User: What surface of the target, acetylglutamate kinase from Actinomycetota, does this 66-residue minibinder cover?

Target: MGLRPLKAVRRAKRGVHNVSGALVAKLGGNALALLPDALAAADGRPLVLVHGGGAQITALMTQRGIPARFVDGRRFTDLPTLACARVALADVSDELVAALRAVGREAQAFRQGELLQCTRRVDLGLVGEPATVSADAIRAAWGADRIPLIAPIGRDLDTPRLLNVNADDVAAAVAIAIEADELAFLSDVPGVMDDAGVMLQQISASAPPIVTGGMLPKLEACAAALSGGVRCVRIGAGTEVRA

Starting binder: MSKQDKIYQEMIDRMLDAVEESDSLEELKENSRKIADEYYRKYGLKIDFEAHFEGVKQEYEDYISR

Structure prediction before any mutation:
Amino acid sequence: MGLRPLKAVRRAKRGVHNVSGALVAKLGGNALALLPDALAAADGRPLVLVHGGGAQITALMTQRGIPARFVDGRRFTDLPTLACARVALADVSDELVAALRAVGREAQAFRQGELLQCTRRVDLGLVGEPATVSADAIRAAWGADRIPLIAPIGRDLDTPRLLNVNADDVAAAVAIAIEADELAFLSDVPGVMDDAGVMLQQISASAPPIVTGGMLPKLEACAAALSGGVRCVRIGAGTEVRA
Amino acid sequence: MSKQDKIYQEMIDRMLDAVEESDSLEELKENSRKIADEYYRKYGLKIDFEAHFEGVKQEYEDYISR
Repeated sequence: MGLRPLKAVRRAKRGVHNVSGALVAKLGGNALALLPDALAAADGRPLVLVHGGGAQITALMTQRGIPARFVDGRRFTDLPTLACARVALADVSDELVAALRAVGREAQAFRQGELLQCTRRVDLGLVGEPATVSADAIRAAWGADRIPLIAPIGRDLDTPRLLNVNADDVAAAVAIAIEADELAFLSDVPGVMDDAGVMLQQISASAPPIVTGGMLPKLEACAAALSGGVRCVRIGAGTEVRA
Repeated sequence: MSKQDKIYQEMIDRMLDAVEESDSLEELKENSRKIADEYYRKYGLKIDFEAHFEGVKQEYEDYISR
């Protein structure tokens, strides 16, 4: 009868609750369909999920007769637009909570800006730019064996009012605040493609390929995350973004 | 930002400020209507009031839940 090897009893380092190796995964496009990919990419690492809902917001706005407007890939948000965004994003959060539960995982959902204080982007209306993220609330969720699930809604620094926030900006701000090992922007595409349709293995945030639409704010968020010290930034599984 | 955009943002801020000053949803709707009417009279600003009040109502519901 031998004693168990002492090397099997290793403690996490004291005082580092945004654990080495944490993954922040942004679920773009069809977030529900991407959830298995995010869980697999975590590969046992602490995970934070950030979701979008742009298509769901637009669909609800269309149903209600409210025209959508985008400025450089970011949603201009008047008061009726924010009302639609809050409903649509809450529905996406609820679907993801249920999907996680169906595979034996518990979420800690942050639906109403609980984690995120913002300055206001008045040029975009009721839109926030991330200013602070509560890393302690994320660590508390992990301590309760729950996956933080963050809707892209923040609160104005000066008032308790809600603001729409671009989900890519949220993911970058969260990754910076918890000193994540990796930030991954997941979507229906496996990475950034060149003109010939071949996936680029690496791109430069400072000299990116020519892009339009929603890829513009995504590349800006990648650059912000790298500048904020995030060690690895990916678009899809296949494209690494370098400084 | 256009002059009309600035006027719109001012009206919205006033409607949202009224959330904390109203004792009921009915009072809030009345106050919101008065604000919308004021901005129409002063500036010709036309809005879909019911769509806007849905957003004001959401802020009120958030406020009272705290």

Expert: It covers a patch of helix, strand and loop where the target's nonpolar Leu79, Pro80, Leu126 and Pro160 lie among Arg86, Arg120, Arg155 and Arg161. The binder meets it with helices 1 and 3. Nothing here has been made or assayed; structures and binding effects alike are computed.

User: True or false: compared with the starting design, Ser32Val+Glu59Thr changes predicted binding very little.

Expert: False; it improves, and this design becomes the incumbent, the best so far. In binder helix 3, Glu59 lies against target Arg161 and hydrogen-bonds to the Leu162 backbone, whereas the shorter Thr59 rests on Pro160. Binder Glu20 also reaches Pro160, and Val56 meets Leu79. Position 32, in helix 2, makes no lasting target contact either way, but the credit cannot be divided.

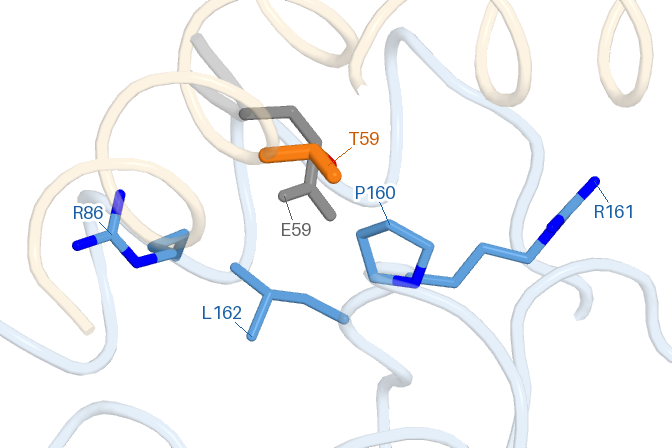
Glu59Thr near target Pro160, Arg161 and Leu162, with the old side chain gray, the new one orange and target residues blue. The close-ups each come from a single predicted structure, whose polar contacts are dashed; the discussion ignores those that don't recur across predictions.

User: Predicted gain, loss or no change from Ile12Trp+Thr59Leu?

Expert: A large loss. In binder helix 1, Ile12 touches target Leu79 and Leu126, and tryptophan extends to Phe76, Asp78 and Gly125 too. Leu59 trades Pro160 for Leu162, while binder Asp62 loses its salt bridge to Arg155. The added bulk may disturb the fit despite the wider contact.

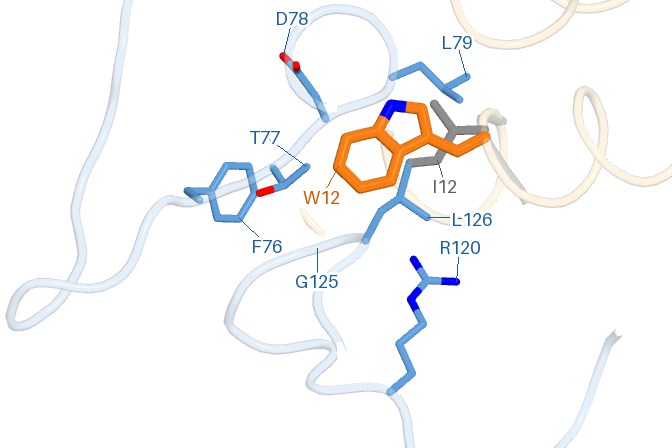
Ile12Trp with target Phe76, Asp78, Leu79 and Leu126.

User: Assume Met1Trp+His52Met is introduced. Is binding predicted to drop?

Expert: No, it stays about level, so the incumbent remains. At the binder's N-terminus, Met1 grazes target Val122, while tryptophan covers Val122 and Asp123. In helix 3, Met52 keeps histidine's contacts with Leu79 and Pro80. Binder Ile12 and Leu16 leave Leu126, perhaps offsetting any benefit.

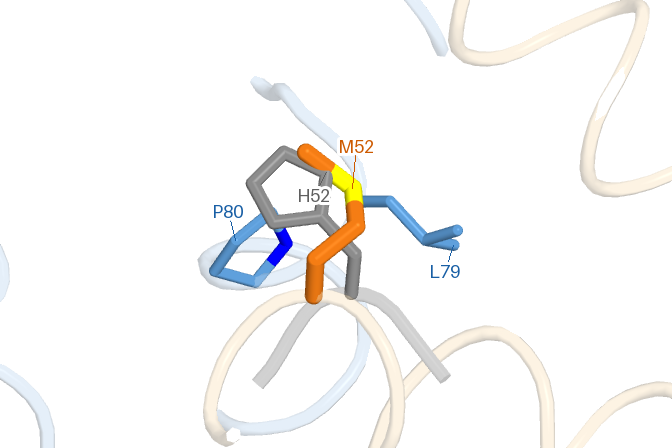
His52Met beside target Leu79 and Pro80.

User: True or false: Thr59Arg+Asp62Glu has little effect on predicted binding.

Expert: False; it deteriorates sharply. Arg59 only brushes target Pro160 and brings positive charge to an arginine-rich surface, which may be unfavorable. Glu62, further along helix 3, pairs with Arg86 in place of aspartate's contacts with Arg155 and Leu162. Binder Leu16 also loses Leu79 and Leu126.

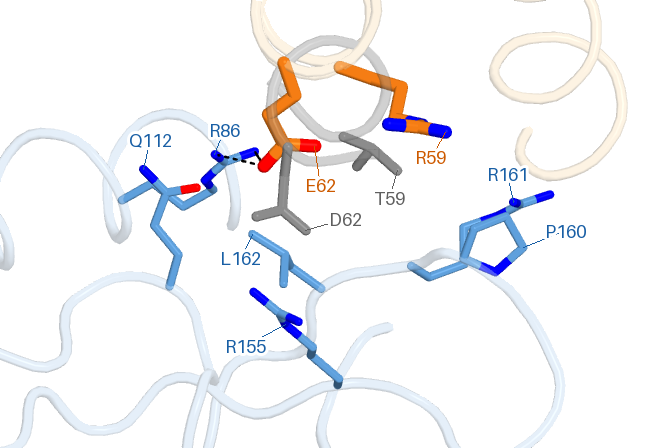
Thr59Arg+Asp62Glu among target Arg86, Arg155, Pro160 and Leu162.

User: Gain, loss or no change from Met1Val+Asp13Glu+Asp17Ile?

Expert: A predicted loss. In binder helix 1, Asp13 forms salt bridges with target Arg120 and Arg161, but Glu13 keeps only the latter. Isoleucine cannot replace Asp17's bridge to Arg161. Val1 does settle against Val122, so weaker charge pairing is a plausible cause.

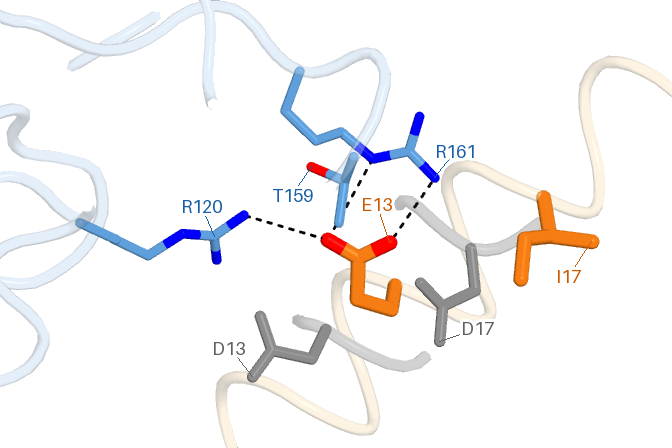
Asp13Glu+Asp17Ile near target Arg120 and Arg161.

User: Suppose Leu16Tyr+Asp17Glu+Val19Trp goes in. Is binding predicted to drop?

Expert: Yes, steeply, and the binder cannot be placed reliably. In the incumbent's helix 1, Leu16 nestles against target Leu79, Leu126 and Arg161, Asp17 pairs with Arg161, and Val19 touches Pro160. The aromatic rings may not fit, though there are no trustworthy new contacts to check.

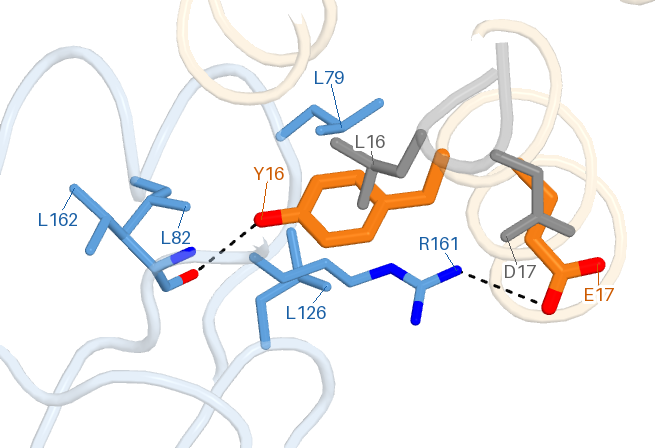
Leu16Tyr+Asp17Glu near target Leu79, Leu126 and Arg161.

User: True or false: Tyr8Phe+Glu54Gln leaves predicted binding much as it is.

Expert: False; it falls markedly. Phe8 in binder helix 1 still lies against target Asp78, but lacks tyrosine's hydrogen-bonding hydroxyl. Gln54 in helix 3 loosens glutamate's contact with Ala83 and removes a negative charge. Binder Asp62 also swings from Arg155 to Arg86. Either mutation could be responsible.

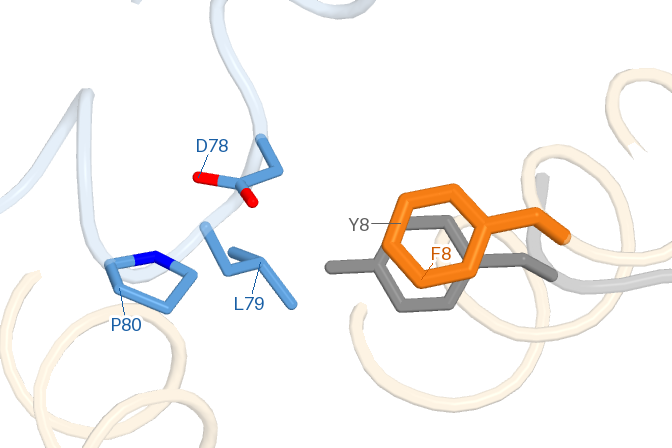
Tyr8Phe beside target Asp78, Leu79 and Pro80.

User: Predicted gain, loss or no change from Gln9Asn+Asp62Thr?

Expert: Essentially no change, and the incumbent stays. Gln9 in binder helix 1 only skims the target, while Asn9 hydrogen-bonds to the Val122 backbone. Thr62 gives up the Arg155 salt bridge, but keeps Leu162 and hydrogen-bonds to Arg86 and Gln112. That bridge therefore seems replaceable when other polar contacts form.

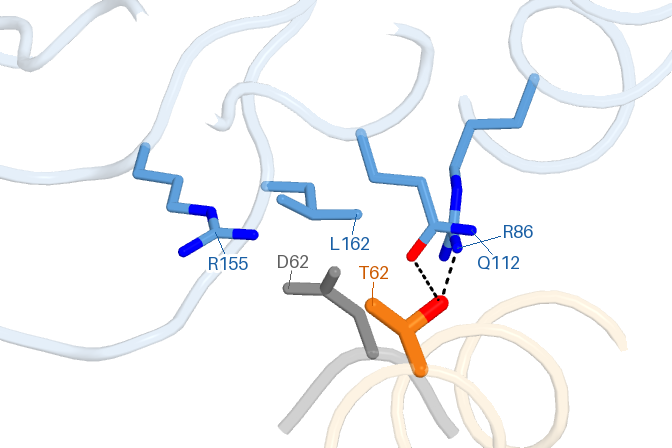
Asp62Thr among target Arg86, Gln112, Arg155 and Leu162.

User: Assume Leu16Ala+Val19Phe is introduced. Does predicted binding drop?

Expert: Yes, a long way, and the binder shifts. Ala16 keeps target Leu126 and Arg161 but no longer reaches Leu79. Phe19 meets Leu79, Ala83 and Arg86, whereas valine sits on Pro160. Moving bulk along helix 1 apparently unsettles its seating.

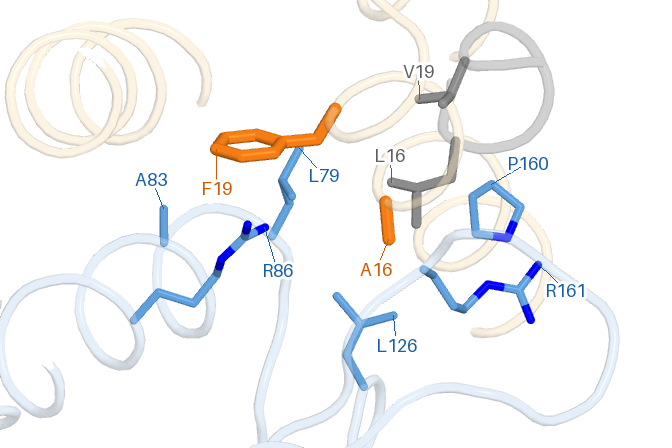
Leu16Ala+Val19Phe with target Leu79, Ala83, Arg86, Leu126 and Pro160.

User: True or false: Gly55Gln+Tyr63His hardly alters predicted binding.

Expert: False; it worsens greatly, leaving no dependable bound arrangement. In the incumbent's helix 3, Gly55 passes close to target Leu79 and Ala83, where a side chain may lack room. Tyr63 leans on Pro160, a common aromatic-proline pairing that histidine might make less well.

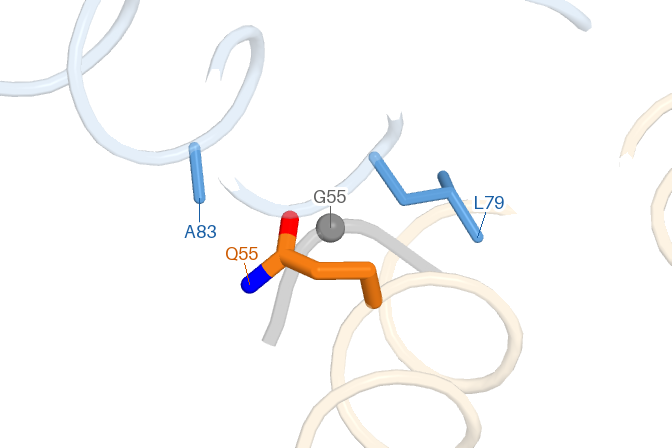
Gly55Gln near target Leu79 and Ala83.

User: Gain, loss or no change from Tyr8Phe+Tyr63Gly?

Expert: A large predicted loss. Phe8 again keeps target Asp78, but Gly63 loses Pro160, as does binder Thr59. Glycine also tends to destabilize helices. Both trials containing Phe8 fare badly, yet neither isolates it.

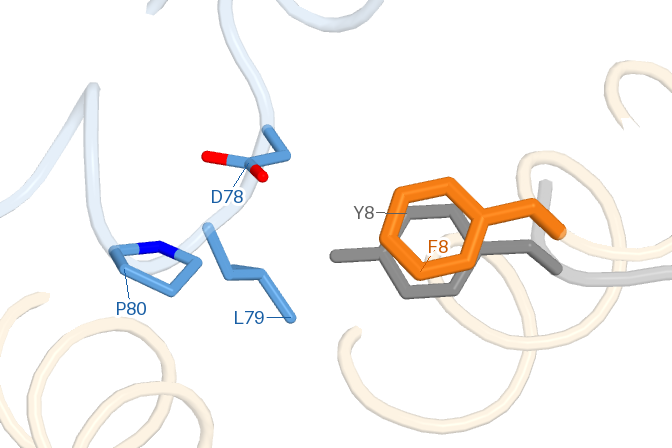
Tyr8Phe next to target Asp78 and Leu79.

User: With Asp17Met+Gly55His+Arg66His, is binding predicted to drop?

Expert: Yes, severely, and the binder's placement becomes uncertain. Met17 cannot form aspartate's salt bridge with target Arg161, and His55 again adds bulk near Leu79. The binder's terminal Arg66 hydrogen-bonds to the Pro160 backbone but sits near the like-charged Arg155. Any relief of that repulsion evidently fails to rescue the combination.

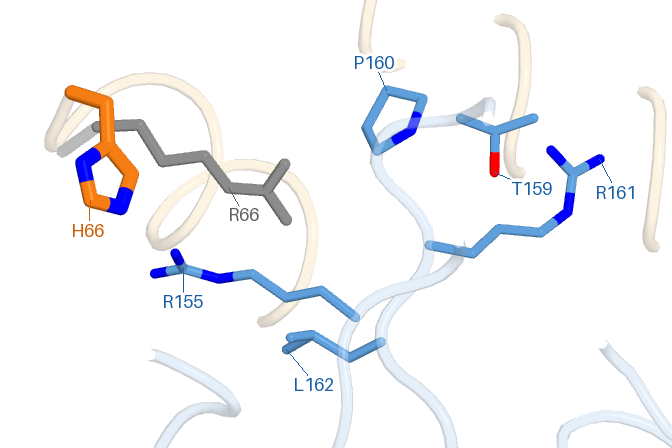
Arg66His near target Arg155 and Pro160, with the variant laid onto the earlier design's pose.

User: True or false: Ile12Met+Asp48Asn makes little difference to predicted binding.

Expert: False; it improves, and both mutations enter the incumbent. Met12 keeps target Leu79 and exchanges Leu126 for Asp78. Binder Tyr8 gains a hydrogen bond to Asp78, and Met15 reaches Leu79. Flexible methionine may fit where rigid tryptophan struggles. Loop position 48 has no persistent target contact before or after, though it may still contribute.

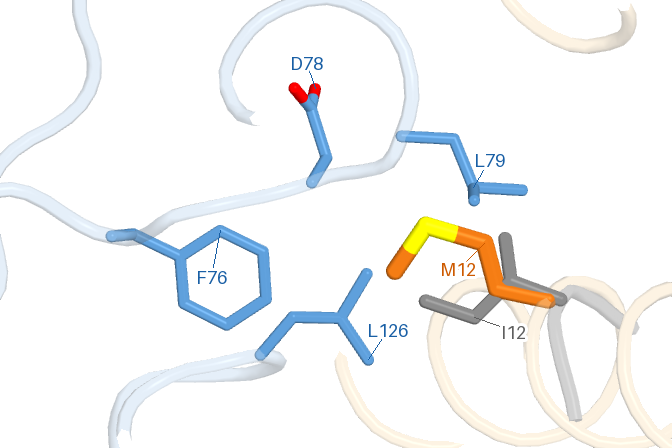
Ile12Met with target Phe76, Asp78, Leu79 and Leu126.

User: Predicted gain, loss or no change from Ile35Val+Ile64Val?

Expert: No real change, so neither is kept here. These binder positions, in helices 2 and 3, stay off the target with either side chain. Trimming them seems tolerated, although binder Thr59 slips off target Pro160.

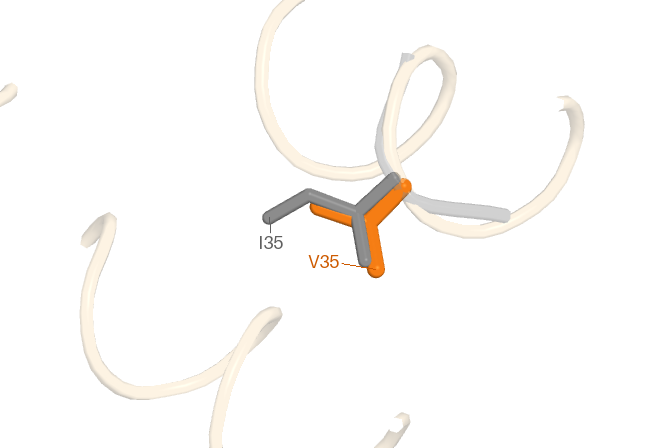
Ile35Val, with no target residue close enough to be drawn.

User: Assume Gln9Val+Leu16Met+Val32Ala is introduced. Is binding predicted to drop?

Expert: Yes, heavily, and the binder docks differently. Met16 retains target Leu79 but loses Leu126 and Arg161. Position 9 moves from the vicinity of Arg120 and Val122 to Arg86, while position 32 stays clear of the target. Leucine's branched shape may help anchor helix 1, but its role is not isolated.

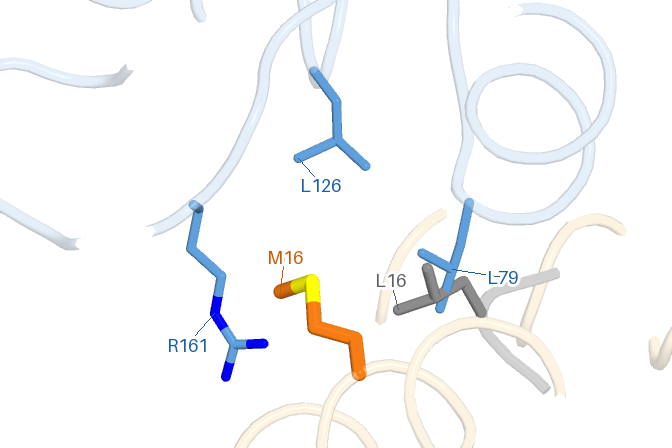
Leu16Met near target Leu79, Leu126 and Arg161, with the old binder laid onto the new pose.

User: True or false: Gln9Val+Ile35Val+Gln58Ala changes predicted binding very little.

Expert: False; it improves, and all three join the incumbent. Val9, like glutamine, only skirts the target, and Val35 stays away from it. In helix 3, Ala58 surrenders glutamine's hydrogen bond to the target Ala83 backbone and merely grazes Arg86 and Leu162. Binder Met1 gains Val122 and Asp123. The contacts do not clearly explain the gain, though alanine favors helices. Val9 alone now looks unlikely to explain the previous trial's loss.

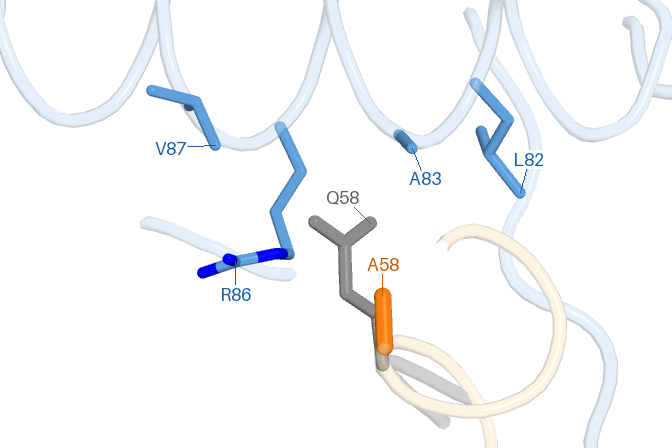
Gln58Ala near target Ala83 and Arg86.

User: Gain, loss or no change from Asp13Glu+Leu16Arg+Glu54Asn?

Expert: A large predicted loss, with no credible placement of the binder. Arg16 would put charge against target Leu79 and Leu126 and beside Arg161, a poor match. Glu13 lengthens the side chain that pairs with Arg120 and Arg161, and Asn54 removes an acid that only just reaches Ala83.

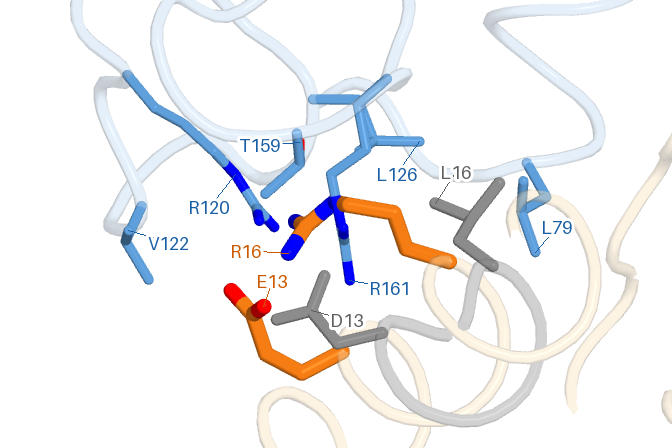
Leu16Arg+Asp13Glu near target Leu79, Arg120, Leu126 and Arg161, with the variant laid onto the earlier design's pose.

User: Which design is best overall?

Expert: The incumbent, carrying Gln9Val+Ile12Met+Ser32Val+Ile35Val+Asp48Asn+Gln58Ala+Glu59Thr. It is predicted to bind far better than the start, with a confidently modelled interface.

Final binder: MSKQDKIYVEMMDRMLDAVEESDSLEELKENVRKVADEYYRKYGLKINFEAHFEGVKATYEDYISR

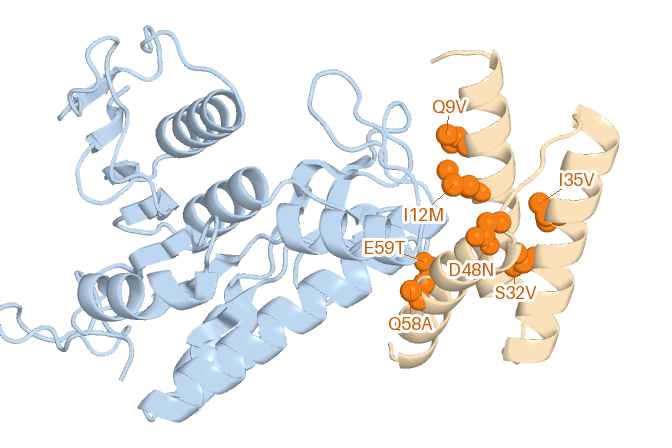
The final complex, with the target pale blue, the binder pale orange and side chains that differ from the start as orange spheres.

User: What does this target want from a binder?

Expert: The predictions favor a nonpolar center with acidic partners around it. Binder Met12, Met15, Leu16, His52 and Val56 surround target Leu79, with Tyr8 hydrogen-bonding to Asp78 alongside. Binder Val19, Glu20 and Tyr63 cover target Pro160, and the compact Thr59 ends up against Arg161. Binder Asp13 and Asp17 pair with target Arg161, Asp13 also with Arg120, and Asp5 with Arg69. Position 62 can be aspartate or, apparently, threonine, and positions 1 and 52 tolerate other nonpolar side chains.

The predictions disfavor large aromatics at binder positions 12, 16 and 19, bulk in place of Gly55, and arginine at 16 or 59. Every trial replacing Tyr8, Asp13, Leu16, Asp17, Glu54 or Tyr63 also fares worse. Since mutations always come in groups, these preferences are inferences, but together they favor keeping those residues and valuing a close fit over extra bulk.